Biochemist: What surface of the target does this binder cover?

Structural biologist: The target is peptidyl-prolyl cis-trans isomerase-like 1, a cyclophilin. Helices 3 and 4 of the 83-residue minibinder lie across its strands, a helical segment and the surrounding loops. The structures and all changes in binding are computed, with no measurement to confirm them.

Biochemist: The target sequence is: MAAIPPDTWQPPNVYLETSMGVIVLELYWKHAPKTCKNFAELARRGYYNGTKFHRIIKDFMIQGGDPTGTGRGGASIYGKQFEDELHPDLKFTGAGILAMANAGPDTNGSQFFVTLAPTQWLDGKHTIFGRVCQGIGMVNRVGMVETNSQDRPVDDVKILKAYPSG

The starting binder is: MRKTFEELEEEAVAYLREYGRGISREVIRRFVRAHREDFRGEATYDDYISFASAVVKPLDLDAEERRRILGDLYRALDEVREE

A model of the two together, with the target as the first chain:
Amino acid sequence: MAAIPPDTWQPPNVYLETSMGVIVLELYWKHAPKTCKNFAELARRGYYNGTKFHRIIKDFMIQGGDPTGTGRGGASIYGKQFEDELHPDLKFTGAGILAMANAGPDTNGSQFFVTLAPTQWLDGKHTIFGRVCQGIGMVNRVGMVETNSQDRPVDDVKILKAYPSG
Amino acid sequence: MRKTFEELEEEAVAYLREYGRGISREVIRRFVRAHREDFRGEATYDDYISFASAVVKPLDLDAEERRRILGDLYRALDEVREE
């Protein structure tokens, strides 16, 4: 069993080295500290290495972080699921917003998504915990890949390595 | 007997196609509410996103309409879940 990192450990960024290029995420530790710790620690453990963006919906978002690749897997460092960290100042106002995928209230695991456009219908439903600070052009290119009828990329877009900043 | 999400997707596409460019939020809400017993249960927010995407994809929509209708479907499903 891996230990949960101390609250003083707050790397500001996570790097995603993808099969299409590098995306750098800035984490909002002030707004979503529990969510940011989960994400950064999963990255540090190599949990996201070899996972893929298994669901890409054009003009909406790219979603990944499921080690099973099915859309129904993943667990947090705290156990299977943990509570939302919703903040009234954070809303889905544009592209490049980093948020947790979920199955309803307080069901965060490991899966996350990055928006490609404003998605205000998600306000108050998903924890926003960061943004793309470098590589938004890469995110847009990932968002344009060919997908099948279930929004799965025809050719996998993989996260080759994910890691927090040092 | 409860319809599967796949059956509901096919029905939604057929229903919305008859409206063409006249797909309003109320048209969408009417469909979802007519099938609310089918949408209740173990469905997740992720299932709602998948449903909405599957419905808008075969429709002949531009990017703005696709996002709007996707969002209206999601909101209608969420409303039924909360009732």

Each round modifies the best design so far, the parent. Gain, loss or no change from D47E?

Structural biologist: D47, on binder helix 3, forms a salt bridge with target R72. Essentially no change is predicted, so the parent stays. Glutamate finds no lasting partner, suggesting that this bridge contributes little.

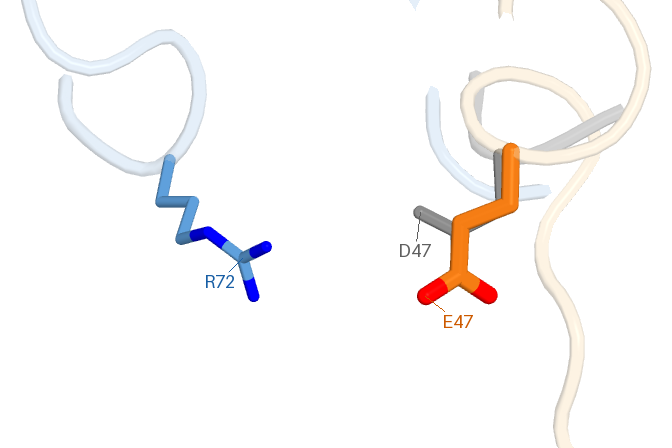
D47E beside target R72, with the old side chain gray, the new one orange and target residues blue. In every panel, a dashed line is a polar contact in that particular model; some don't hold up in repeat predictions, and the text doesn't count them.

Biochemist: Which direction does binding move with D46E/K57Y?

Structural biologist: On helix 3, D46 pairs with target R55 and hydrogen-bonds to Q63, while K57 engages target D151 and the N148 backbone. Predicted binding moves sharply downward. E46 keeps its partners and adds the target's N102 backbone, but Y57 only grazes target K58 and T147. Losing the lysine's interactions may hurt, though this round cannot separate the substitutions.

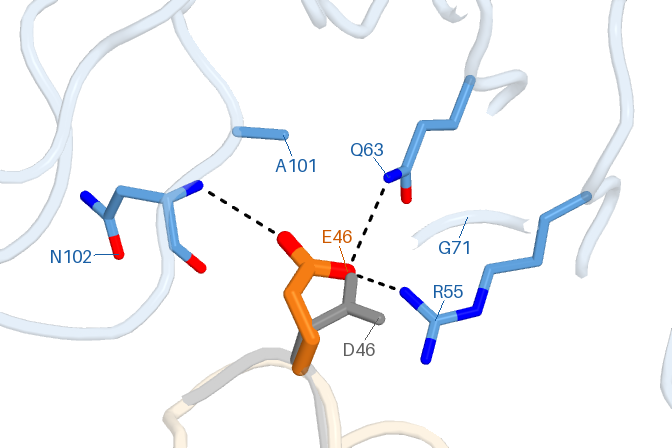
D46E among target R55, Q63, G71, A101 and N102.

Biochemist: Does R75I weaken or strengthen binding?

Structural biologist: R75, on helix 4, rests against target W121. The prediction is neither; binding is about steady. Isoleucine touches the same ring, so that contact apparently needs no charge.

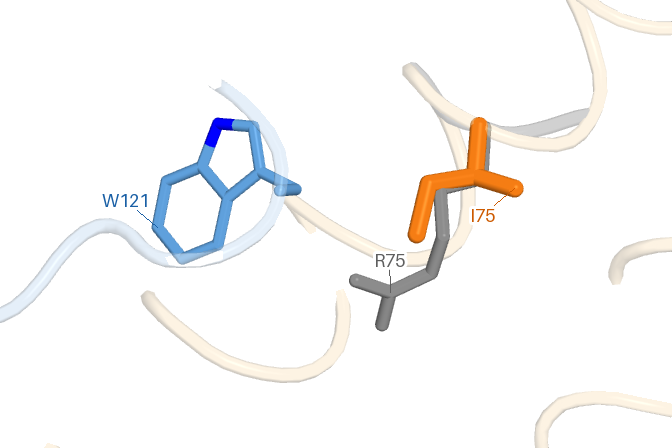
R75I beside target W121.

Biochemist: Does G71Y represent an improvement?

Structural biologist: G71, on helix 4, scarcely reaches target W121, and replacing it is a predicted regression. Tyrosine does pack against W121, and binder R67 gains a hydrogen bond to the target's P118 backbone. However, binder D47, Y74 and R75 lose contact with target R72, L122 and W121, respectively. The added bulk probably disturbs the surrounding fit.

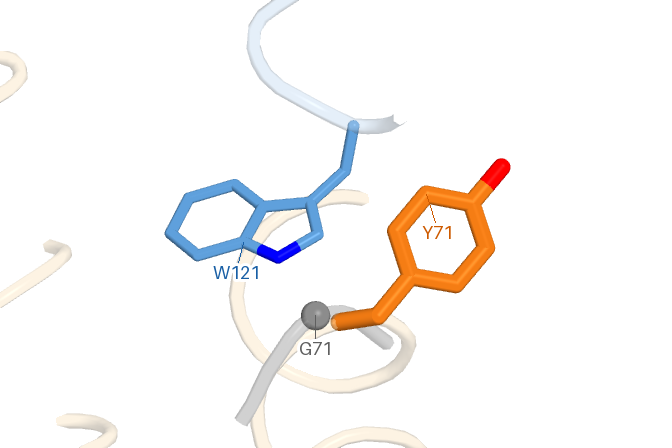
G71Y beside target W121.

Biochemist: Gain, loss or no change from Y45W/K57R?

Structural biologist: Y45, on helix 3, lies against target A103, G104, P105 and K125, and K57 holds target N148 and D151. It is a predicted gain, and this becomes the parent. W45 trades target A103 for N102. R57 keeps the lysine's partners, hydrogen-bonds to target T147 and leans on S149, while binder D47 loses its bridge. Arginine's broad, hydrogen-donating tip plausibly suits this polar loop, but neither substitution can take the credit alone.

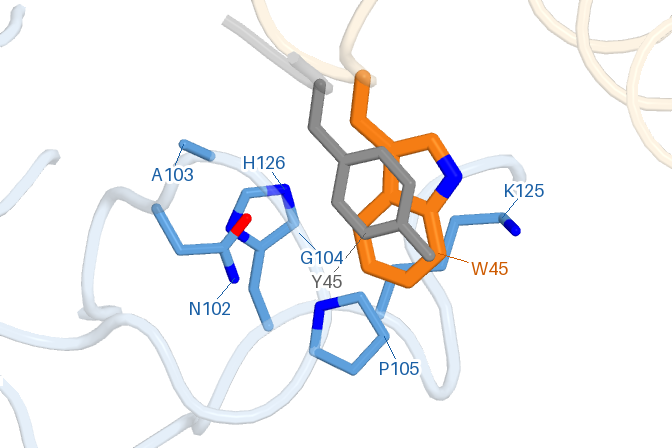
Y45W among target N102, A103, G104, P105, K125 and H126.

Biochemist: Which way does binding move with R66K/R67K?

Structural biologist: On helix 4, R66 forms a salt bridge with target D59, close to the positive K58, and R67 rests on target D59 and A117. Computed binding moves far downward. K66 has no stable contact, and K67 only brushes the old partners. The shorter lysines may be unable to hold this loop.

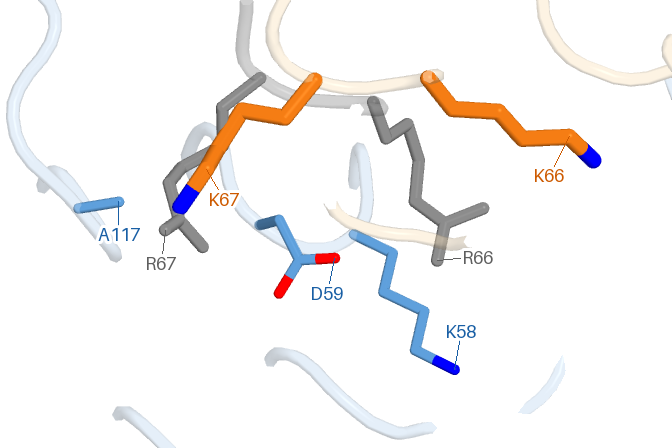
R66K/R67K near target K58, D59 and A117.

Biochemist: Does I49F/Y74S weaken or strengthen binding?

Structural biologist: I49, on helix 3, touches target R55 and F60, while Y74, on helix 4, covers target W121, L122 and K125. The pair weakens predicted binding. F49 keeps target F60 and exchanges R55 for L122; S74 retains only target W121. Lost aromatic coverage could explain it, as could a poorer fit at binder position 49.

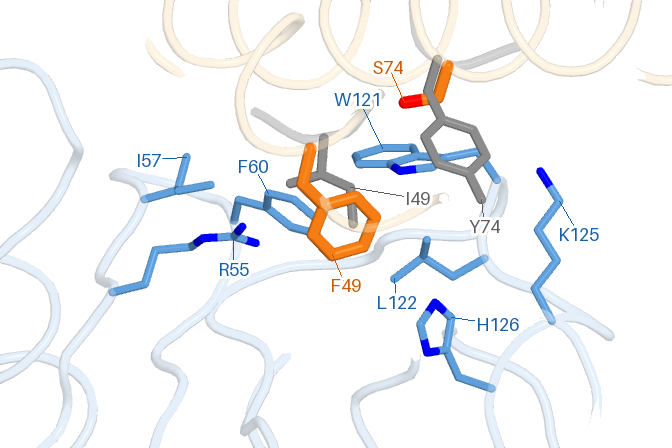
I49F/Y74S among target R55, F60, W121, L122 and K125.

Biochemist: Is R57H/L70F an improvement?

Structural biologist: R57 engages the target loop from T147 to D151, and L70, on helix 4, sits against target F60 and W121. The prediction is a regression. F70 still meets both rings, whereas H57 has no persistent partner. That points toward the lost arginine, without clearing the phenylalanine.

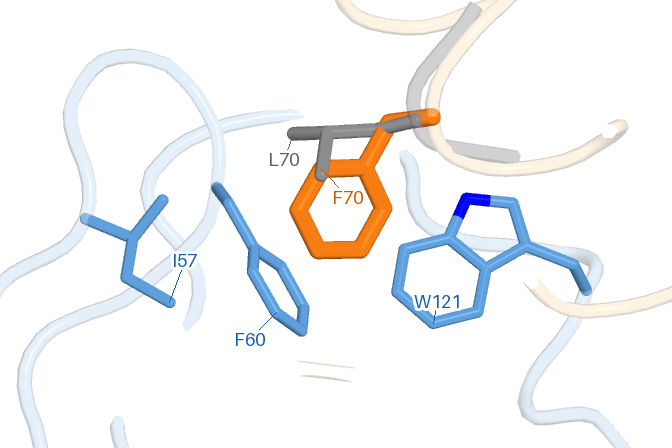
L70F near target I57, F60 and W121.

Biochemist: Gain, loss or no change from A63Y/R66Y?

Structural biologist: A63, on helix 4, just grazes target D59, the salt-bridge partner of binder R66. A large loss is predicted. Y63 packs against D59 and Y66 hydrogen-bonds to the target's K58 backbone, but the bridge is gone. Binder R67 also leaves target D59 and A117, and binder R57 leaves target S149. Lost charge pairing and crowding may both contribute.

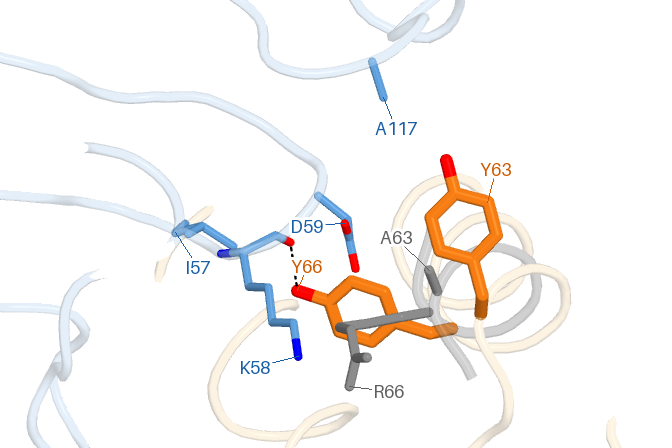
A63Y/R66Y near target I57, K58, D59 and A117.

Biochemist: Which direction does binding move with A63P?

Structural biologist: From that same glancing contact between alanine and target D59, predicted binding stays roughly flat, and the parent is kept. P63 and binder R66 both settle against D59, and binder R57 adds a hydrogen bond to the target's T147 backbone. A compact residue seems tolerated, but the extra contacts bring no clear benefit.

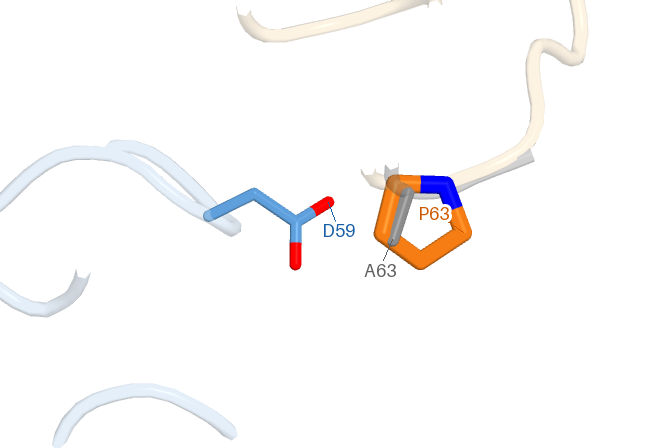
A63P beside target D59.

Biochemist: Does D46E alone weaken or strengthen binding?

Structural biologist: In this parent, D46 holds target R55 through a salt bridge and a backbone hydrogen bond. Lengthening it weakens modelled binding. Glutamate keeps both interactions and adds contacts with target Q63 and G71, so the contacts don't explain the loss. Perhaps the longer chain fits only with strain.

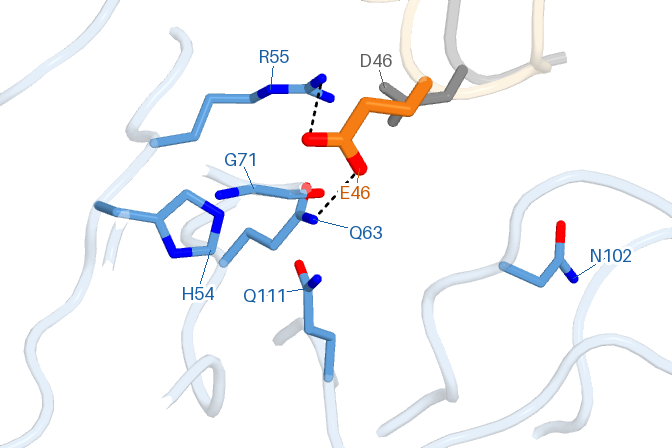
D46E among target H54, R55, Q63, G71, N102 and Q111.

Biochemist: Does R67V represent an improvement?

Structural biologist: R67 lies against target D59 and A117 without forming a salt bridge. An improvement is predicted, and this becomes the parent. Valine keeps only the D59 contact, while binder R57 gains a hydrogen bond to the target's T147 backbone and binder R66 packs against target K58. A smaller nonpolar side chain may let the helix settle, with less flexibility to surrender on binding.

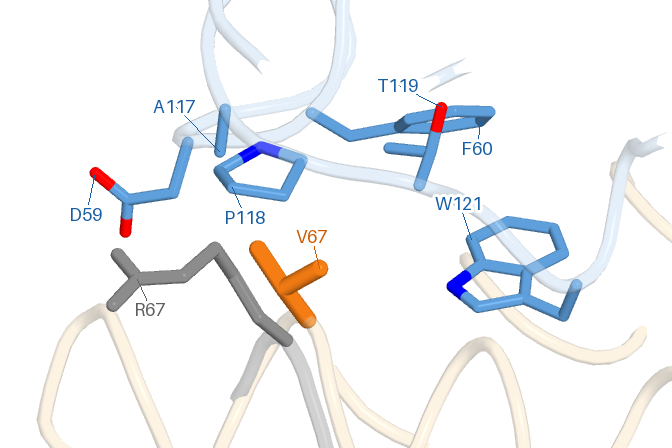
R67V among target D59, F60, A117, P118, T119 and W121.

Biochemist: Gain, loss or no change from R57Y?

Structural biologist: R57 hydrogen-bonds to target T147 and N148, touches S149 and pairs with D151. The computed loss is large. Tyrosine merely skims T147, and binder R66 stops packing against target K58. As a lone substitution, this supports the idea that the loop needs a long, positive hydrogen-bond donor.

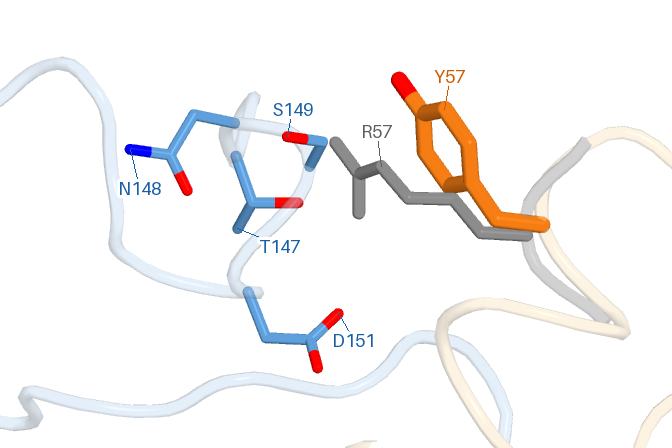
R57Y near target T147, N148, S149 and D151.

Biochemist: Where does binding go with L70K?

Structural biologist: L70 nestles against target F60 and W121. Predicted binding goes steeply downward, and the binder cannot be placed reliably enough to describe new contacts. Burying a charge against those nonpolar rings is the likely cost.

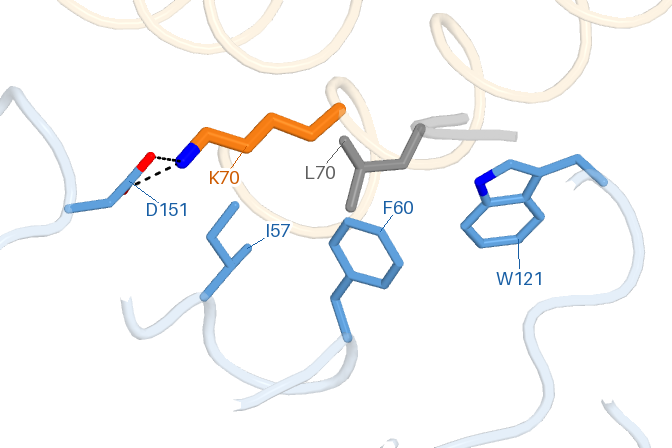
L70K with target I57, F60, W121 and D151.

Biochemist: Does A63D weaken or strengthen binding?

Structural biologist: In the current parent, A63 rests on target D59. Aspartate is expected to weaken binding greatly. It forms a salt bridge with target K58, but also presses its negative charge against D59, and binder R66 loses its packing against K58. Repulsion probably outweighs the new bridge.

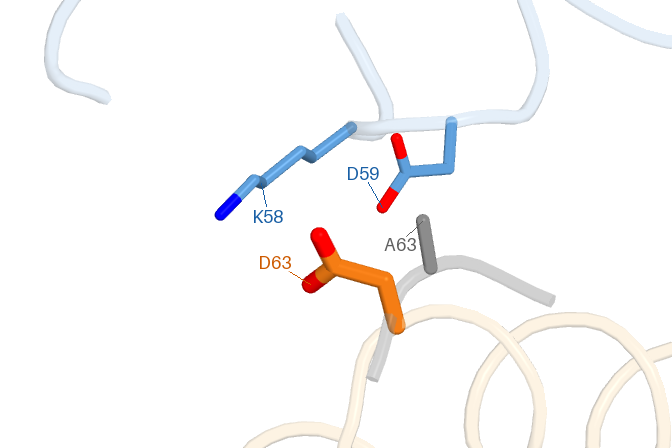
A63D beside target K58 and D59.

Biochemist: Is R66Y on its own an improvement?

Structural biologist: R66 pairs with target D59 and lies along K58. The prediction is a severe regression. Tyrosine packs against target I57 instead, and binder R57 loses touch with target S149. Every variant replacing R66 loses the D59 bridge and fares much worse, which suggests that this pairing matters.

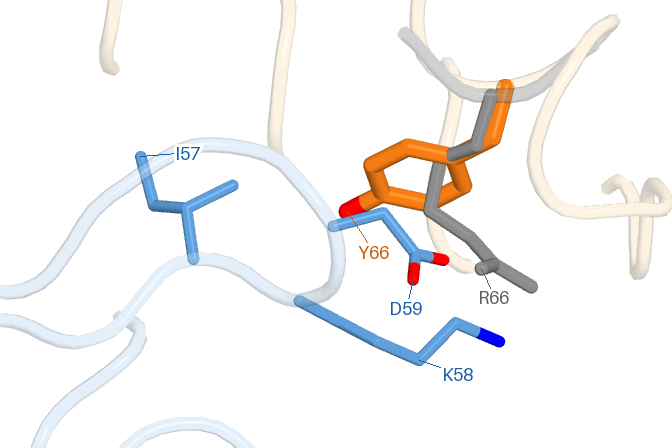
R66Y near target I57, K58 and D59.

Biochemist: Gain, loss or no change from V67L?

Structural biologist: V67 sits against target D59. No real change is predicted, so valine stays. Leucine reaches target F60 instead, and binder R66 no longer packs against target K58. Either aliphatic residue seems to serve.

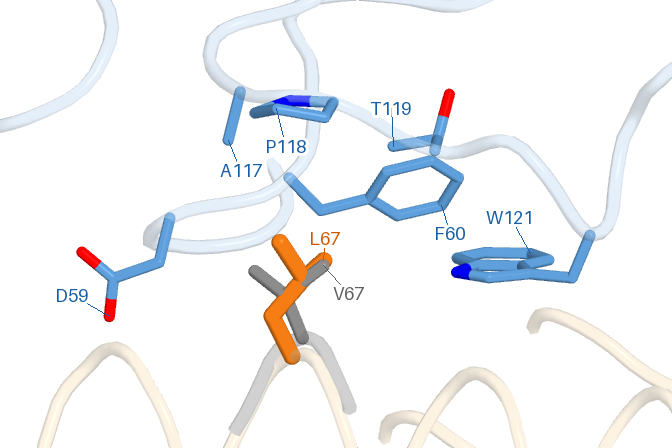
V67L among target D59, F60, A117, P118, T119 and W121.

Biochemist: Which design comes out best overall?

Structural biologist: The one carrying Y45W/K57R/R67V, which has a confidently modelled interface and is predicted to bind far better than the start.

Its sequence is: MRKTFEELEEEAVAYLREYGRGISREVIRRFVRAHREDFRGEATWDDYISFASAVVRPLDLDAEERVRILGDLYRALDEVREE

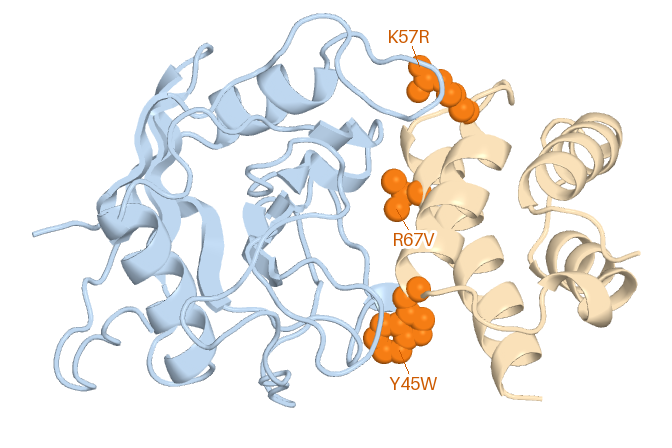
The final complex, with the target pale blue, the binder pale orange and the Y45W/K57R/R67V side chains as orange spheres.

Biochemist: So what does this target want from a binder?

Structural biologist: The predictions favor a nonpolar center bordered by well-placed charges. Binder I49, L70 and Y74 cover the patch formed by target F60 and W121. Around it, they favor aspartate at binder position 46 for target R55, arginine at 57 for the target loop from T147 to D151, and arginine at 66 for target D59. The binder's aromatic W45 lies against target G104, P105 and K125, though its benefit is never separated from that of K57R. Binder S50, S53 and D78 add polar contacts with target R55, D151 and K125, respectively, but their importance is untested.

Beside target D59, the predictions favor a compact, uncharged residue at binder position 63 and valine or leucine at 67. Within the binder, they argue against lysine at 70, aspartate at 63, a longer acid at 46, a bulky ring at 71, and aromatic replacements for the arginines at 57 and 66.